Q: The target is a DUF2634 domain-containing protein from the Bacteroidota/Chlorobiota group.

Target sequence: MLTTYEIKPDIGLGEIKFGTKMKDFMAGFGKPDEVDEIDEIDDIDEDGEMHTTLLHYWDKGFSVFFVGLSAQILAGIETDHPETNLFGKKIMGMQRNDLEKLMKSKGYSYYETEHDNNDVRLSYDVSMMDFFFRDDKLVYMNFGVLVNDDGRIETV

Starting minibinder: MEVTEESYEEQARRIAEAAKERGYSDEVAEKLLRRFRRFFLRMLERDSEGASPRRRRRRSQTLRFLGRLLLLFLFFNPGGDDRRERRRRYRR

Predicted structure:
């Protein structure tokens, strides 16, 4: 189980590492609170499918995303845990302006925004980091890595 | 916010555009769009099961994140999976 909620871009969240196989992950972290398997045969000839599995640890404030044809490789993480930190700062509850300054101080300047009523989402393509704000307070973030056909992580 | 038809349609359009830009066949692009629709329907189903506001907010963001993962997978694996899938199907 996690002893820290440190975000390490391109690497992982605390003890969770991108590239971990799902069987090894579950052996270490135990049974998730909820599982979503998103993998159905789309046509009659039953071609192979890219399999996506989400493991939700609601009580621990994180979820992990596994992708791949045969091996399920950890490629995405989301967290809303209050102790989540990035670059040495606790980020949950930060105002948007403060988050933007933190990101810029570490060389992350380019992002896209999406507005939905009182909600704002900032999406940084570098290291695939998205930050979601409600009423100008950060309440959720997700990040990930690219995984190729061989189950290897690609850097962008 | 909750998973919405508008959010789904926007992300689906991005997937279609990325597939076209990379030269994917219409068949491969349609398979990927069907997979993204299954993501959408699964998230919508979970929201309808009486999920808490926190879980509903998470699923909305989860769908967008899944869309980004699909788009990026297309960029790095544009031709190989298509060719292998056609060969596997043909041999069945």

A: All structures and outcomes here are computed, with each effect drawn from comparing predicted interfaces rather than from measurement.

Q: In the binder's second helix, R46 forms salt bridges with target E34 and D36 and hydrogen-bonds to the V35 backbone. In its third, R54 bonds to target D80 and the W58 backbone. I'm curious whether R46K with R54N holds the target more firmly.

A: No, less firmly, by prediction. K46 keeps the salt bridges but loses the backbone bond, and N54 only grazes D80. Either loss could be responsible. The starting design remains the parent sequence.

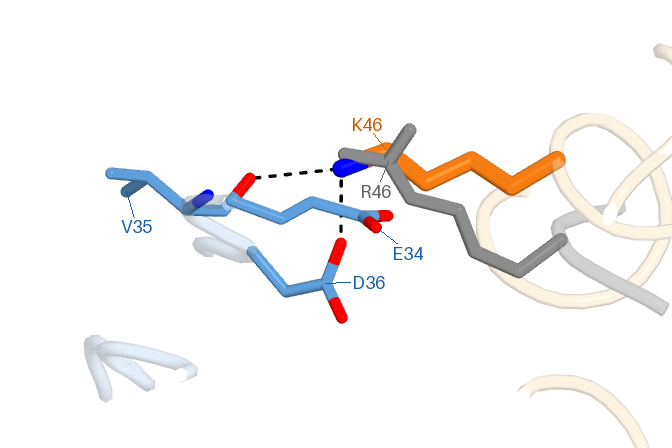
R46K beside target E34, V35 and D36, with the old side chain gray, the new one orange and target residues blue. These views use one predicted model apiece and draw its polar contacts as dashes; some don't hold up in repeat predictions, and the text doesn't count them.

Q: Binder F39, in the second helix, rests against target I38 and T52, and loop residue F76 against target L146. Would F39Y with F76P count as affinity maturation?

A: No, predicted affinity stays about flat, so neither is kept. Y39 still meets I38, while P76 hardly reaches the target. Fresh packing by binder L66 and F73 may compensate.

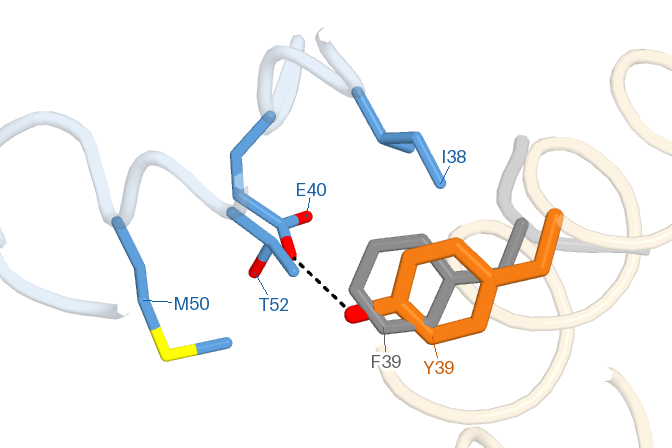
F39Y with target I38, E40, M50 and T52.

Q: Binder L66, in the third helix, lies against target F65. Suppose L66F were introduced. What would happen to binding?

A: It is predicted to improve, and this mutant becomes the parent sequence. F66 settles against target T52, where the larger ring probably fills space better than leucine.

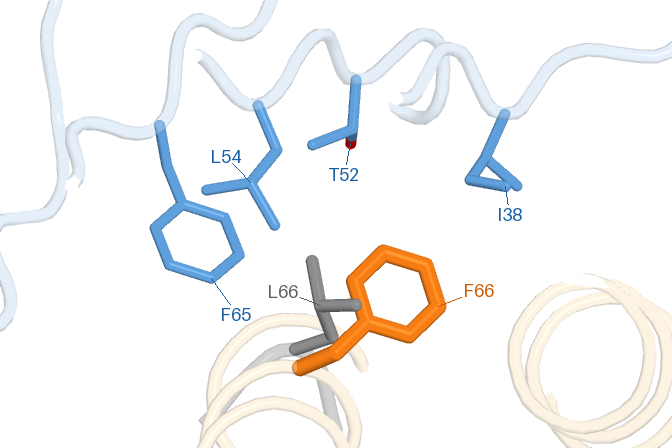
L66F with target I38, T52, L54 and F65.

Q: Binder R46 grips target E34, V35 and D36, while R87, in the fourth helix, has no lasting contact. Would R46Q with R87A be a gain or a loss?

A: A large predicted loss, with no reliable placement on the target. Neutral glutamine cannot form salt bridges, a plausible cause, though R87A may contribute.

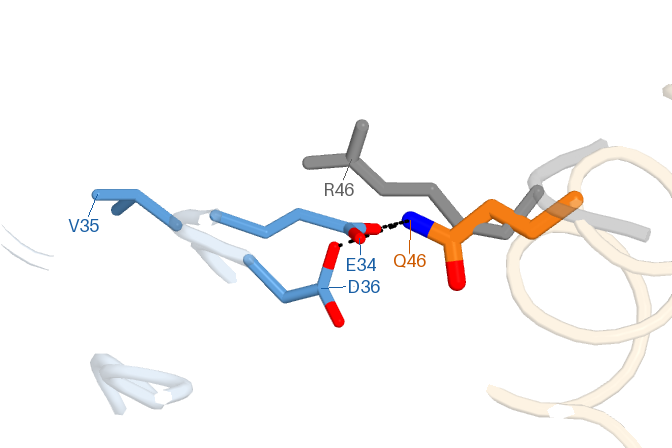
R46Q with target E34, V35 and D36.

Q: Binder F39 now touches target I38 and L54. R58, in the third helix, lies against target W58 and Y140, hydrogen-bonds to S63 and pairs with E78 and D80. Is binding better after F39R with R58D?

A: No, it is predicted to be far worse, and the binding mode becomes uncertain. Aspartate would face acidic neighbours and arginine a greasy patch, so both mutations are suspect.

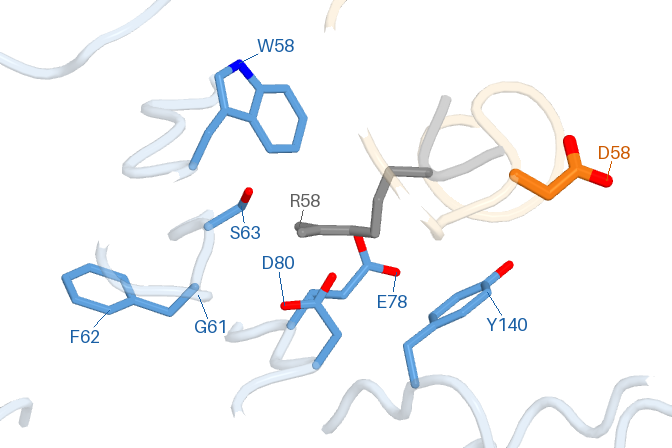
R58D with target W58, G61, F62, S63, E78, D80 and Y140.

Q: The binder's terminal M1 touches target D116, and L32, in the second helix, makes no steady contact. Does M1L with L32Y bind more firmly than the parent sequence?

A: No, less firmly in the model. L1 adds target F132 and Y32 stays uninvolved, while binder R14 and R38 lose packing against target E114 and E40. The contacts offer no clear cause.

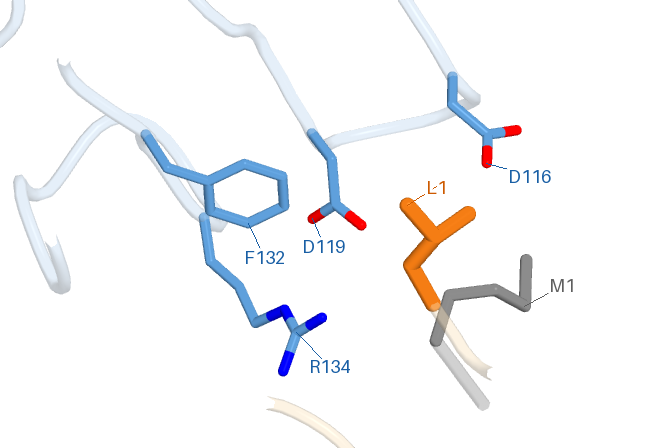
M1L with target D116, D119, F132 and R134.

Q: Binder R46 engages target E34, V35 and D36, and R55, in the third helix, leans on target W58. Would R46Y with R55S mature affinity?

A: No, predicted affinity erodes sharply, and no dependable complex emerges. Removing positive charge beside this acidic strand probably hurts, although the mutations cannot be separated.

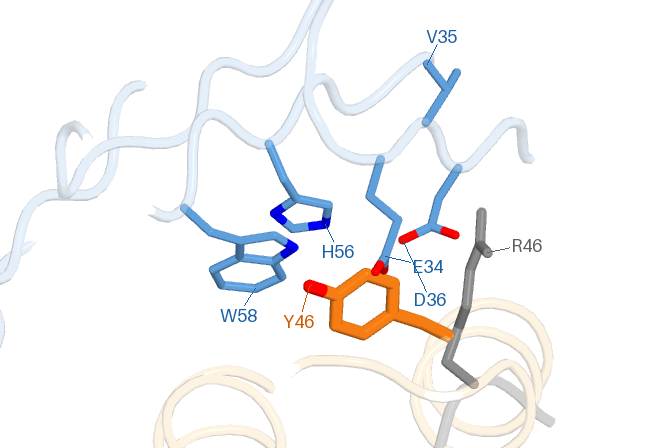
R46Y, laid onto the parent sequence's pose, with target E34, V35, D36, H56 and W58.

Q: Suppose binder M1, which touches target D116, were changed by M1F alone. What then?

A: Binding is expected to weaken. F1 spreads across target E114, D116, D119, V120, R121 and F132, with a backbone hydrogen bond to D119. However, binder R64 loses its packing on target R121, and R38 on E40. The ring may compete with existing contacts.

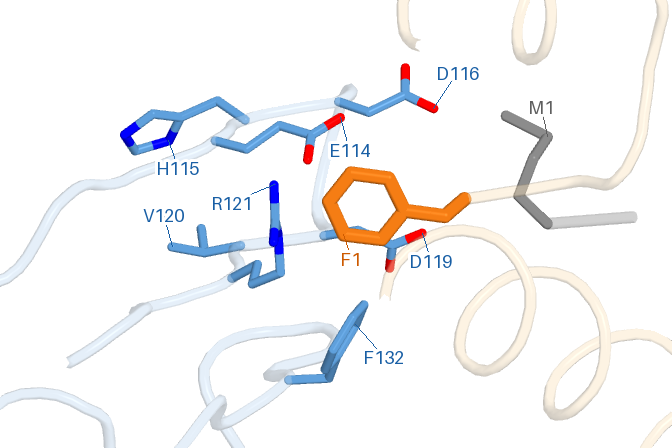
M1F with target E114, H115, D116, D119, V120, R121 and F132.

Q: Binder loop residue N77 now only brushes target D47 and D149, and R83, in the fourth helix, has no regular partner. Is N77H with R83K a gain or a loss?

A: Neither, by prediction, so the parent sequence stands. H77 hydrogen-bonds to D149, while K83 stays unengaged. A bond at the interface's edge may add little, since water competes for it.

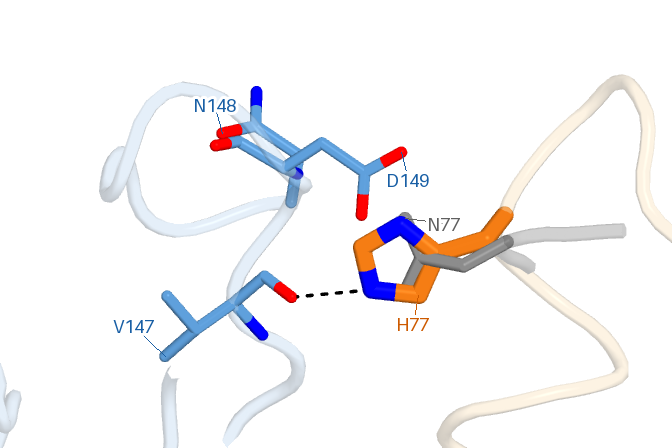
N77H with target V147, N148 and D149.

Q: Binder R59, in the third helix, forms a salt bridge with target E34. Is binding better after R59D?

A: No, far worse in the prediction. D59 just skims target W58, and binder R46 loses its bond to the target V35 backbone. This lone charge reversal suggests that the E34 region repels acidic side chains.

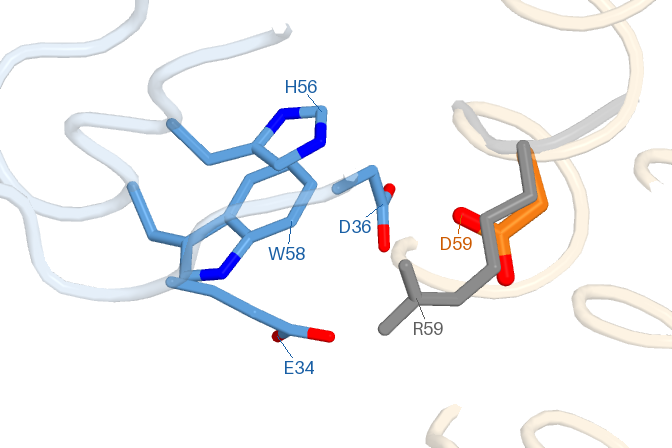
R59D with target E34, D36, H56 and W58.

Q: The binder's own F65, midway along the third helix, sits on target F65, G76, E78, N142 and F143. I wonder whether F65W gives a firmer hold.

A: No, the predicted hold is weaker. W65 keeps most of that packing and hydrogen-bonds to N142, but binder L69 leaves target F65, and R68 loses a bond to the target Y124 backbone. The bulkier ring may displace its neighbours.

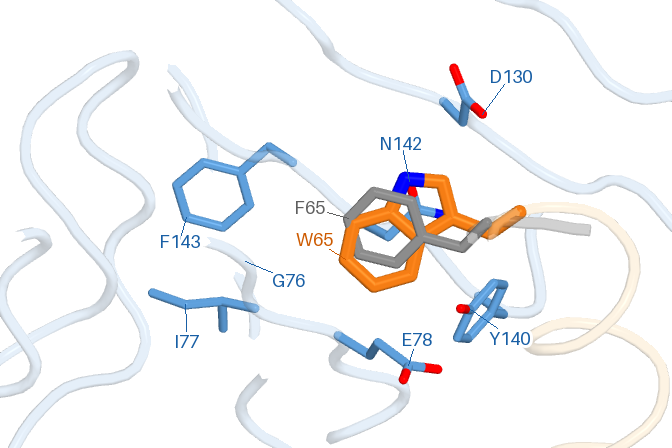
Binder F65W with target G76, I77, E78, D130, Y140, N142 and F143.

Q: Binder F65 and L69, a helical turn apart, both cover target F65. Would F65N with L69T be affinity-maturing?

A: No, computed affinity drops steeply, and the model finds no convincing arrangement. Smaller, polar side chains probably cover this hydrophobic surface poorly, though their separate effects are unknown.

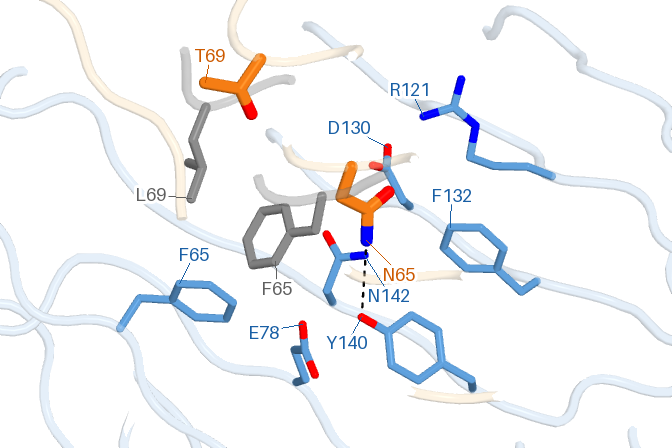
Binder F65N and L69T with target F65, E78, R121, D130, F132, Y140 and N142.

Q: Binder F39 contacts target I38 and L54, and Q61, in the third helix, contacts target F132 and Y140. Suppose F39L and Q61Y were introduced together?

A: Predicted binding improves, making this mutant the parent sequence. L39 sits against target D36 and I38. Y61 packs against target D119, F132, V139 and Y140 and hydrogen-bonds to D119. Tyrosine seems suited to an aromatic patch with a polar rim, but F39L may share the credit.

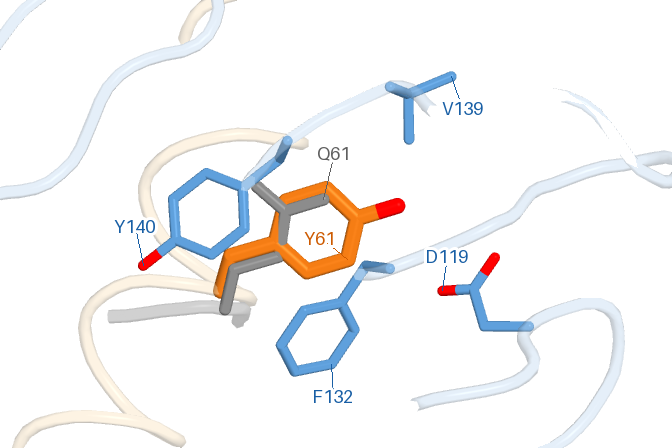
Q61Y with target D119, F132, V139 and Y140.

Q: Given those contacts of binder Y61, would Y61F be a gain or a loss?

A: A predicted loss. F61 packs against the same residues but cannot hydrogen-bond to target D119, and binder M1 also loses touch with D119. Only the hydroxyl was removed, so it probably matters. Y61 stays.

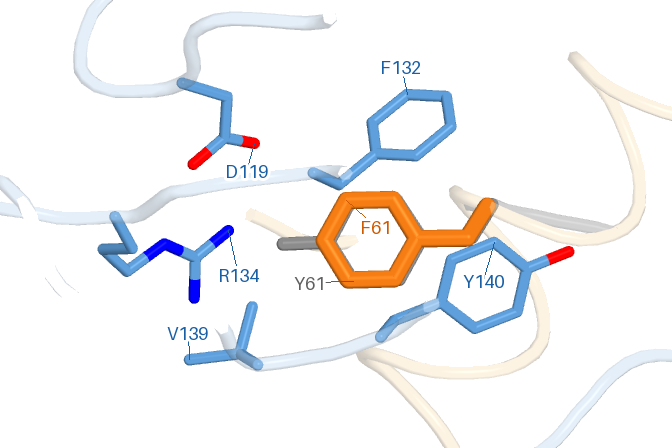
Y61F with target D119, F132, R134, V139 and Y140.

Q: In the binder's third helix, R54 pairs with target D80, and R68 pairs with target D130 while lying near positively charged target R121. Is binding better after R54Y with R68K?

A: Better, yes, by prediction, and both enter the parent sequence. Y54 rests on target W58 and hydrogen-bonds to D80. K68 keeps the D130 salt bridge, bonds to target N142 and the M128 backbone, and no longer crowds R121. Aromatic packing, eased repulsion or both could explain it.

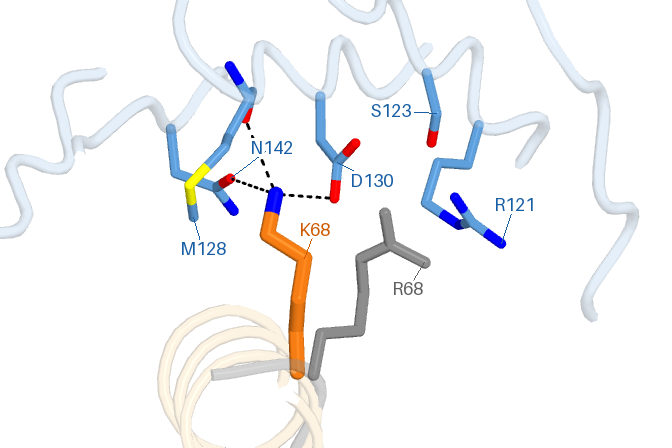
R68K with target R121, S123, M128, D130 and N142.

Q: Binder R58 still touches target W58, S63 and Y140 and pairs with E78 and D80, while loop residue L74 has no steady contact. Does R58H with L74M bind more firmly?

A: No, less firmly in the model, and the binder shifts. H58 keeps W58 and Y140 and hydrogen-bonds to E78, but the salt bridges vanish. M74 remains unengaged. Histidine is probably too short and too weakly charged here, though it was not changed alone.

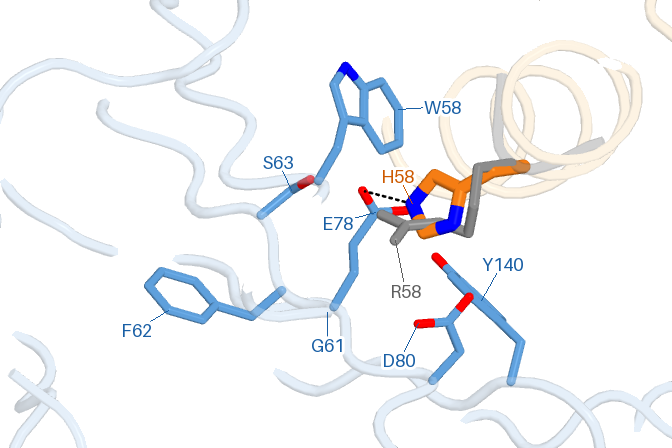
R58H with target W58, G61, F62, S63, E78, D80 and Y140.

Q: Which design is best overall?

A: The one carrying F39L, R54Y, Q61Y, L66F and R68K. Its interface is modelled confidently, and it is predicted to bind far better than the start.

Final sequence: MEVTEESYEEQARRIAEAAKERGYSDEVAEKLLRRFRRLFLRMLERDSEGASPYRRRRRSYTLRFFGKLLLLFLFFNPGGDDRRERRRRYRR

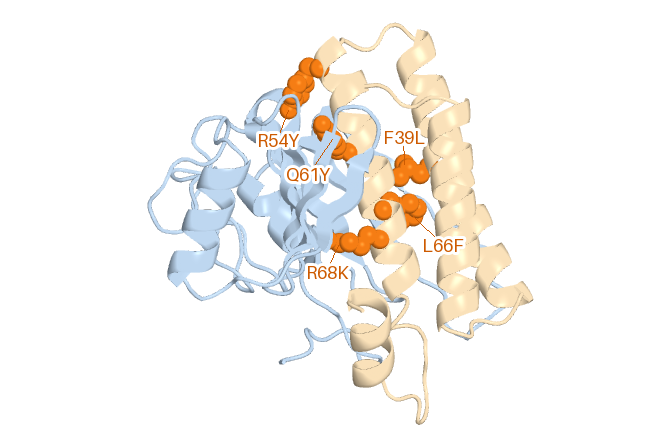
The final complex, with the target pale blue, the binder pale orange and side chains that differ from the start as orange spheres.

Q: What does this target want from a binder?

A: The predictions favor a helix with a hydrophobic centre and positively charged flanks. Binder F65, F66 and L69 cover the surface around target F65, with phenylalanine preferred over tryptophan at 65 and over leucine at 66. Binder Y61 supplies both a ring for target F132 and Y140 and a hydroxyl for D119.

They also favor arginine at binder 46 and 59, facing the target's E34 region, and at 58, facing E78 and D80, although only 59 was changed alone. L39, Y54 and K68 fit the best design, but each arrived with another mutation.

The predictions argue against acidic or neutral replacements for those arginines, small polar residues in the centre, and phenylalanine at binder position 1, where extra contacts come with weaker modelled binding.